Editing a minibinder against Streptococcus phosphomethylpyrimidine kinase

Target sequence, possibly a single domain of the kinase: MKNNRILALSGNDIFSGGGLSADLATYTLNGLHGFVAVTCLTALTEKGFEVFPTDDTIFQHELDSLRDVLRAFFYTNRRKGVKMIFK

Starting binder: DELIIEANAPGGSMSEEQLEALERIFERVSNLIRQVAAAAGVDMEAIEAQLQEDREAFEAFIRRLRAQ

Predicted complex (target, then binder):
């Protein structure tokens, strides 16, 4: 198995196979090691389907953790880039 | 190999406020990548070229979300 790493910036979708849980399952099936920063939670309320963004302070802690992952990646793989994919 | 960051939008239509939040997240992540790569001493010309490609992809993503 190749040591390919992937970072997911995903919301947690409690009512479908989309979002974080689907992403992690796909990563595992393809032999990837996934790291996660949660951007929002979703719920069905009296207003319908709602999105609740992660608190800014908590999200900053998640970004700080991504800094550590990025640091490790660049120090190990100095010729590799970082590509963002938007779904 | 490259490090891949995947982002997705929550389901449903997005308000302009939510789209602006996504733009802020993209900028924060892009700046984080620059800071860490510079500190690690990697080829910043390659990093900026990739970030420009990432920006173009992000702008297309935002256009898709606005069209929904």
């Amino acid at each position: 198995m190749k040591n390919n790493r992937i970072l997911a910036l995903s919301g947690n979708d409690i009512f479908s196979g989309g979002g974080l849980s689907a992403d992690l399952a796909t990563y595992t099936l393809n032999g990837l090691h996934g790291f996660v920063a949660v951007t929002c939670l979703t719920a069905l309320t009296e207003k319908g389907f709602e999105v609740f963004p992660t608190d800014d302070t908590i999200f900053q802690h998640e970004l700080d953790s991504l800094r550590d992952v990025l640091r490790a990646f660049f120090y190990t793989n100095r010729r590799k880039g970082v590509k963002m994919i938007f779904k | 190999d490259e490090l891949i960051i995947e982002a997705n939008a929550p389901g449903g239509s997005m308000s302009e406020e939510q789209l602006e939040a996504l733009e802020r997240i993209f900028e924060r992540v892009s700046n984080l990548i620059r800071q860490v790569a510079a500190a690690a001493g990697v080829d910043m010309e390659a990093i900026e070229a990739q970030l420009q490609e990432d920006r173009e992809a992000f702008e297309a993503f935002i256009r898709r979300l606005r069209a929904q």

Every structure and every change in binding described here is computed, and none is measured.

1. Problem: Binder E6 touches target I6, Y27 and I85 and forms a salt bridge with K87, but lies near the like-charged D23. Binder R28 contacts target Q60 and L63. What do E6S and R28F do together? Solution: Predicted affinity increases greatly, and this variant becomes the working design. S6 keeps the backbone hydrogen bonds to target L7 and L9, while F28 lies against target L63 and R67. Less charge repulsion and more nonpolar packing may both contribute.

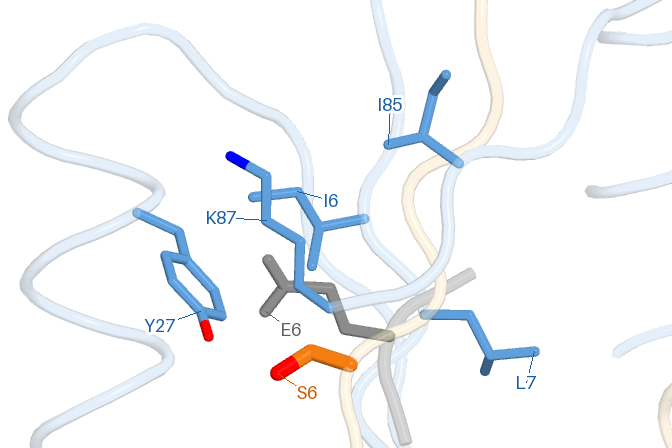
E6S with target I6, Y27, I85 and K87; the old side chain is gray, the new one orange and target residues blue. Dashes in these pictures mark polar contacts in a single prediction; the description keeps to bonds found in a majority of the models.

2. Problem: In the binder's first helix, I25 rests on target L9, F59 and L63, while S30 grazes target M84. How do I25W and S30Y fare? Solution: Predicted affinity is essentially unchanged, so neither is kept. The binder shifts, with W25 meeting target L7, L63, L66 and L70, and Y30 meeting target M84. Contacts lost at binder D1 may offset these gains.

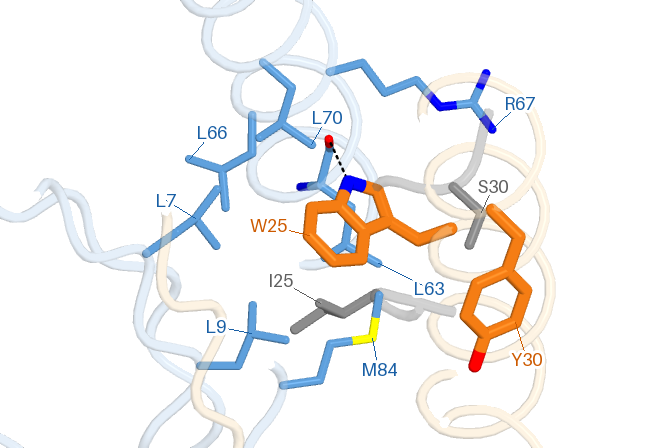
I25W and S30Y with target L7, L63, L66, L70 and M84.

3. Problem: Binder loop residue G11 only brushes target F49. What happens when G11M gives it a side chain? Solution: The edit is predicted to impair binding severely and is dropped. No reliable pose emerges. The loop may need glycine's small size or its unusual backbone freedom.

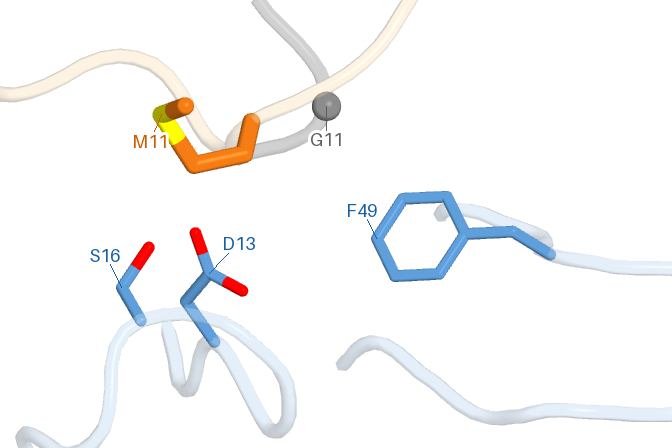
G11M with target D13, S16 and F49.

4. Problem: Binder F28 sits against L63 and R67 of a target helix. What follows from F28L, which is still hydrophobic? Solution: The variant is predicted to bind far more weakly, so F28 stays. The complex cannot be modelled with confidence, but leucine may lack the reach or flat surface that the ring supplies.

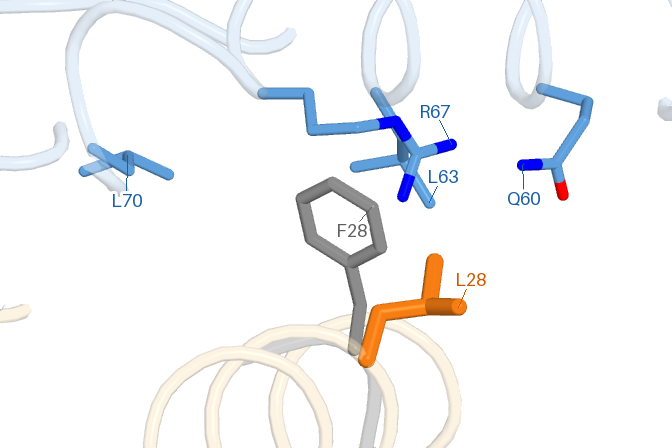
F28L laid onto the earlier pose, with target Q60, L63, R67 and L70.

5. Problem: Binder N8 pairs its backbone with target L9. Binder R24 forms a salt bridge with target D56 and contacts F59 and Q60. What is the effect of N8D with R24K? Solution: Predicted affinity decreases sharply, and both are discarded. The pose is uncertain. Aspartate might repel target D23, or lysine might fail to reproduce arginine's hydrogen bonds.

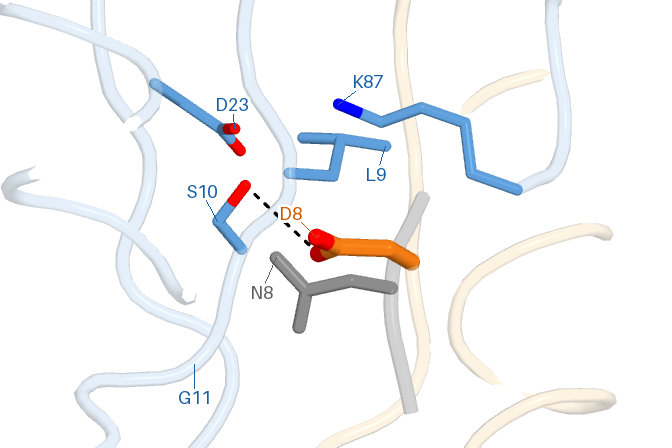
N8D with target L9, S10, D23 and K87.

6. Problem: Binder strand residue I5 nestles among target L9, M84 and F86, while binder V42 hardly reaches target R78. What do I5L and V42F bring? Solution: The pair is computed to be strongly unfavorable and is rejected. No dependable pose shows why. Perhaps the strand prefers a β-branched residue, or the loop cannot accommodate a ring at 42.

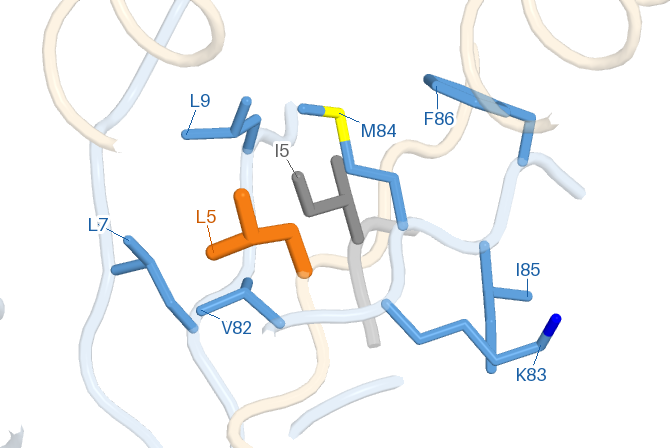
I5L with target L7, L9, M84 and F86.

7. Problem: Binder Q18 skims target T39, C40 and V51, and binder I25 rests on target L9, F59 and L63. How does the helix respond to Q18K and I25F? Solution: The variant is predicted to bind more tightly and becomes the working design. K18 forms a salt bridge with target D56 and a hydrogen bond to the T54 backbone. F25 fits against target L7, L63 and L70. Charge pairing and hydrophobic burial are both plausible causes.

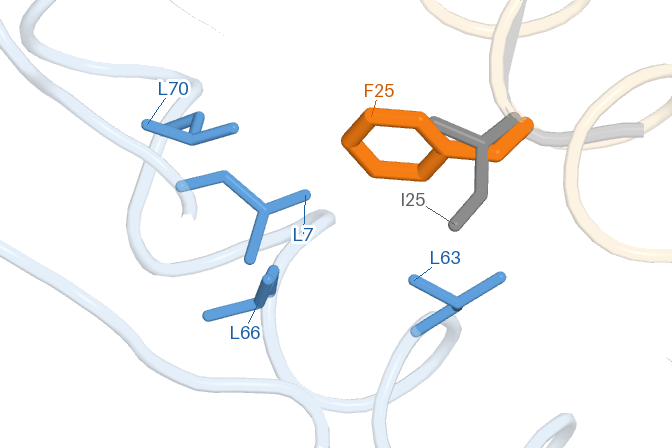
I25F with target L7, L63, L66 and L70, the old binder laid onto the new pose.

8. Problem: On the binder strand, E2 forms a salt bridge with target K2 and hydrogen-bonds to N4, while L3 touches target R5, L70 and F74. What comes of E2N and L3W? Solution: Predicted binding stays about the same, and the working design stands. N2 gives up the salt bridge, W3 reaches target F35 and F73, and both keep their backbone pairing. That pairing may matter more here than the side chains.

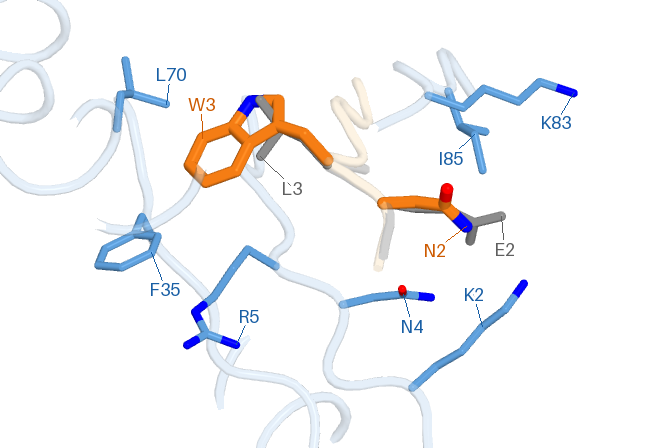
L3W and E2N with target K2, N4, R5, F35 and L70.

9. Problem: Binder loop residue P10 leans on target C40 and V51. What does P10F do? Solution: The edit is computed to be roughly neutral and is not adopted. F10 keeps those partners and adds target G11, D13 and T42. The wider contact brings no clear benefit, possibly because these small or polar residues offer a ring little hydrophobic surface.

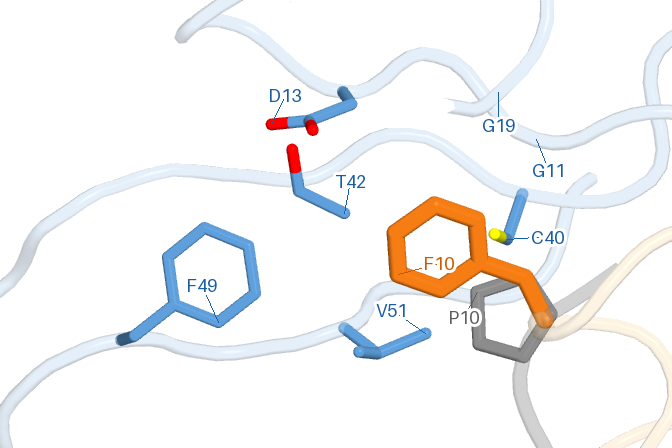
P10F with target G11, D13, C40, T42 and V51.

10. Problem: Binder K18 engages target T54, D56 and F59, and binder D54, in the second helix, hydrogen-bonds to the target M84 backbone. How do K18R and D54W fare? Solution: They are predicted to impair binding greatly and are dropped. R18 retains the salt bridge to target D56, while W54 covers target V82, K83 and M84 without the hydrogen bond. Contacts at the start of the binder strand also change. Tryptophan's bulk may be responsible, but neither edit is tested alone.

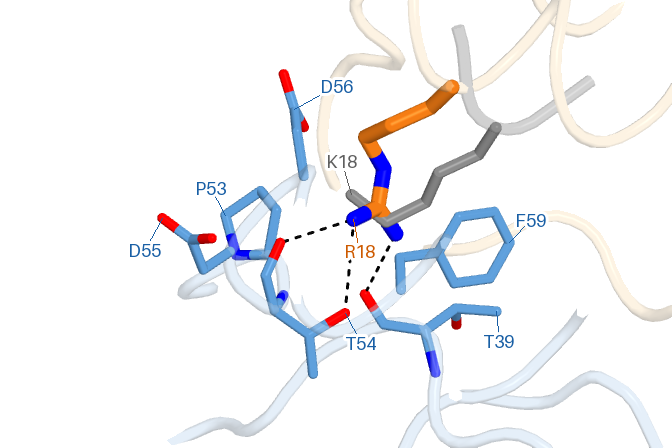
K18R with target T39, T54, D56 and F59.

11. Problem: Binder E2 pairs its charge with target K2, and binder N8 pairs its backbone with target L9. What results from E2R and N8I? Solution: Predicted affinity decreases, so neither is kept. I8 preserves its backbone bond, but R2 loses the salt bridge, and binder L3 loses a backbone bond to target I85. A positive charge may sit poorly near target K2, R5 and K83, although I8 could also contribute.

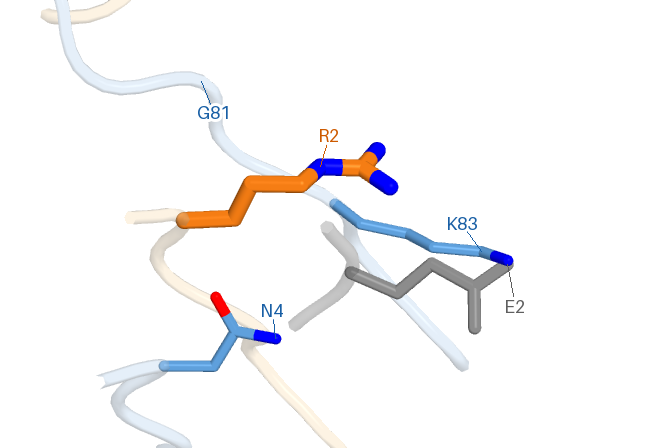
E2R with target N4, G81 and K83, the old binder laid onto the new pose.

12. Problem: Binder A9 touches target T39, while binder F61, in the second helix, lies on target L9, F86 and K87. What about A9Q with F61D? Solution: This variant is predicted to bind more weakly and is set aside. Q9 makes only glancing contact, and D61 retains just target F86. Placing a carboxylate on a largely hydrophobic patch is the likelier cost, though the edits are not separated.

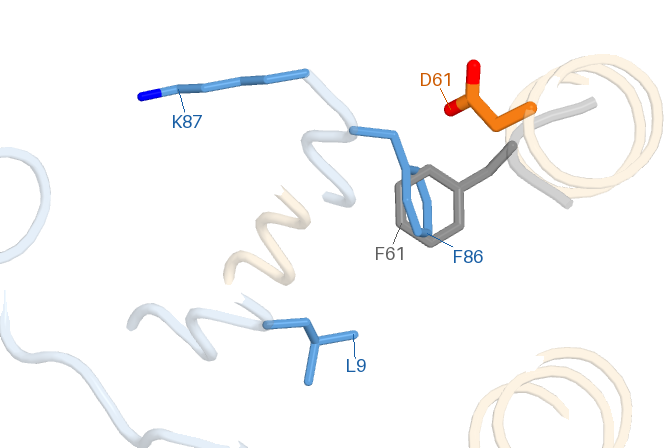
F61D with target L9, F86 and K87.

13. Problem: Binder D1 hydrogen-bonds to the target N3 backbone and touches F73 and N77. What does D1S change? Solution: The edit is predicted to improve binding and joins the working design. S1 hydrogen-bonds to target N77 and pairs its backbone with K83, although binder E2 loses its salt bridge. A small, neutral side chain probably lets the strand pair out to its tip.

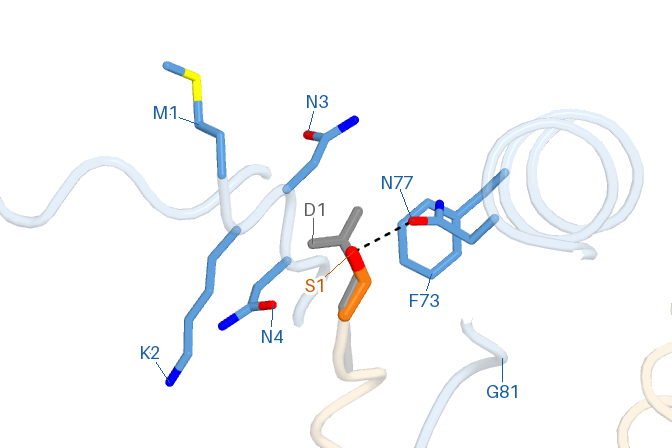
D1S with target K2, N3, F73 and N77.

14. Problem: Binder L22, in the first helix, sits among target L9, F59 and L63. How does L22M compare? Solution: Predicted affinity decreases steeply, and L22 remains. M22 touches only target F59, and binder S1 loses its hydrogen bonds to target N77 and K83. Leucine's branched shape seems to fill this site in a way that slender methionine does not.

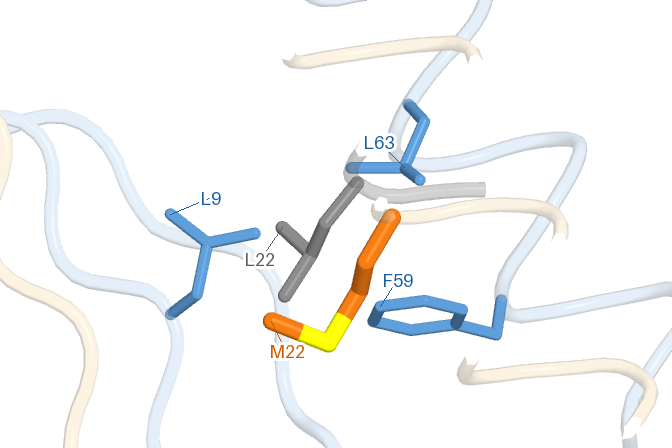
L22M with target L9, F59 and L63.

15. Problem: Binder I5 contacts target L7, L9 and F86, and its backbone pairs with target I85 and K87. What is the effect of I5E? Solution: The edit is computed to be unfavorable and is rejected. E5 holds no lasting contact, and the binder moves on the target. The cost of burying a charge among nonpolar side chains probably pulls the strand out of place.

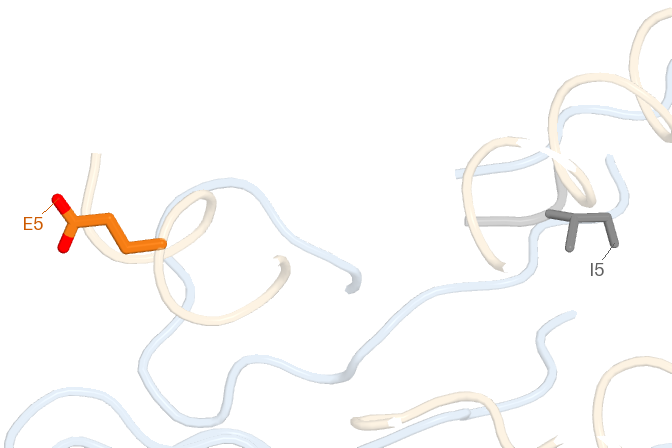
I5E, the old binder laid onto the new pose, with no target residue near enough to draw.

16. Problem: Binder V42, in the loop between the helices, now touches target R79. What does V42Q do? Solution: Predicted affinity hardly moves, so valine stays. Q42 hydrogen-bonds to the backbone of target R78 and R79, while binder A40 loses its own bond to R79. The exchange may simply cancel out.

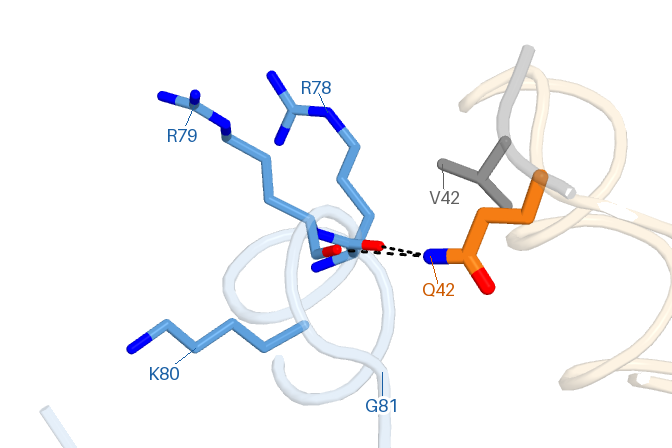
V42Q with target R78, R79, K80 and G81.

17. Problem: Binder N8 meets target L9 through its backbone, and binder A39 has no regular partner. What follows from N8G and A39D? Solution: The variant is predicted to bind about as tightly and is not carried forward. G8 keeps the backbone bond, and D39 hydrogen-bonds to target Y75. The asparagine side chain appears dispensable, unless the new bond masks its loss.

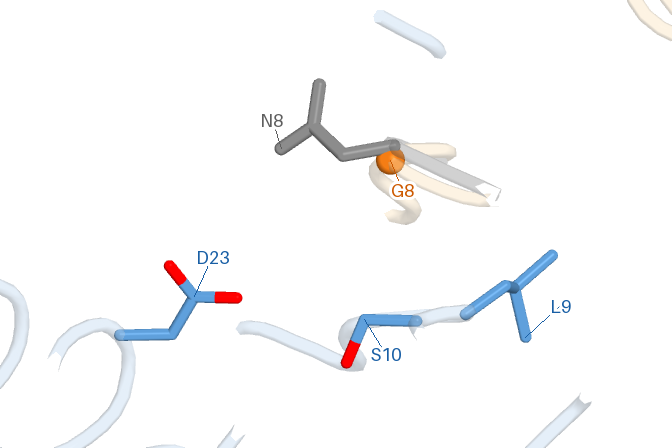
N8G with target L9, S10 and D23.

18. Problem: Binder V36 lies against target F74, Y75 and R78, while binder A46 has no stable target contact. How do V36A and A46E fare? Solution: They are computed to make little difference, and neither is kept. A36 still reaches target F74 and R78, and E46 gains no partner. New contacts from binder L3 and L32 may compensate for the smaller side chain.

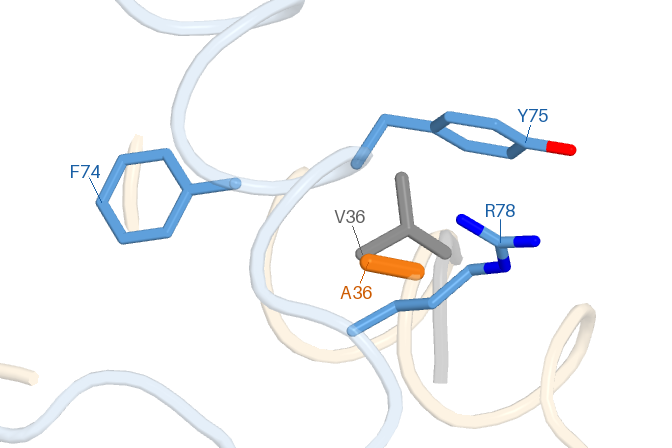
V36A with target F74, Y75 and R78.

19. Problem: Binder E17 lies close to the like-charged target D56, and binder L22 contacts target L9, F59 and L63. What do E17K and L22Y do? Solution: The variant is predicted to bind much more weakly and is discarded. K17 touches target D56 without forming a salt bridge, and Y22 loses target L63. Methionine loses that contact too, which suggests a poor fit at position 22.

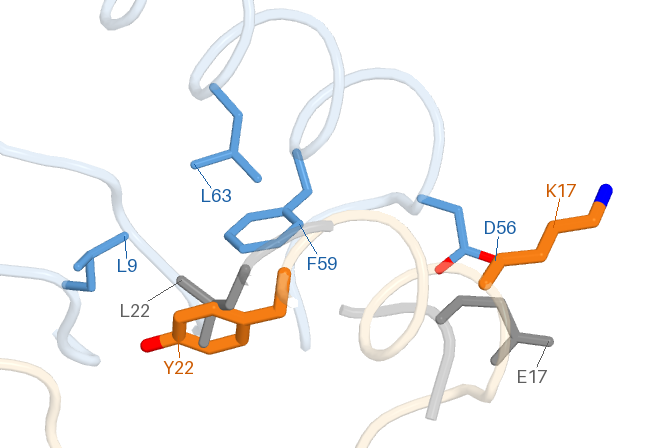
L22Y and E17K with target L9, D56, F59 and L63.

The best design overall carries D1S, E6S, Q18K, I25F and R28F. It is predicted to bind far more tightly than the starting binder, with a confidently modelled interface.

Final sequence: SELIISANAPGGSMSEEKLEALERFFEFVSNLIRQVAAAAGVDMEAIEAQLQEDREAFEAFIRRLRAQ

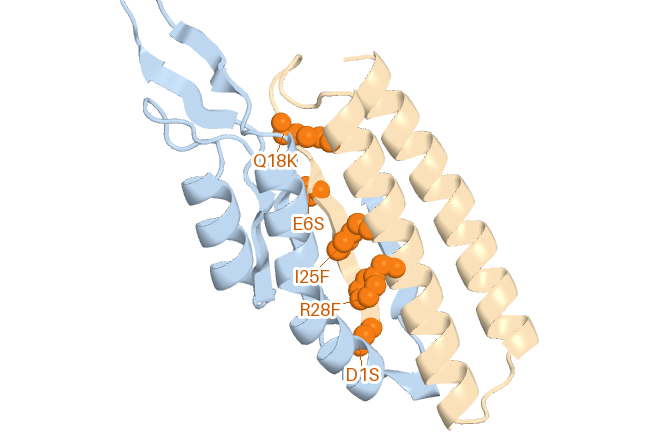
The whole final complex, with the target pale blue, the binder pale orange and side chains that differ from the start as orange spheres.

What does this target want from a binder? The predictions favor a strand, binder positions 1 to 7, whose backbone pairs with target R5, L7 and L9 on one side and K83, I85 and K87 on the other. Serine suits position 1, and isoleucine suits the hydrophobic site at 5. A small neutral residue at 6, near target D23, is favored alongside the edit at 28.

On the binder's first helix, the predictions favor leucine at 22 and phenylalanine at 28, facing the target helix around F59, L63 and R67. Lysine at 18, opposite target D56, and phenylalanine at 25 are favored as a pair. On the second helix, the best design keeps D54 beside target M84 and aromatic residues at 58 and 61 against target F86.

The predictions argue against a charge at binder position 5, methionine at 11, and reshaping the side chains at 22 or 28. From paired edits, and so less firmly, they also discourage a charge at 61 and bulk at 54. Extra contacts at 10, 39 and 42 bring no clear predicted gain.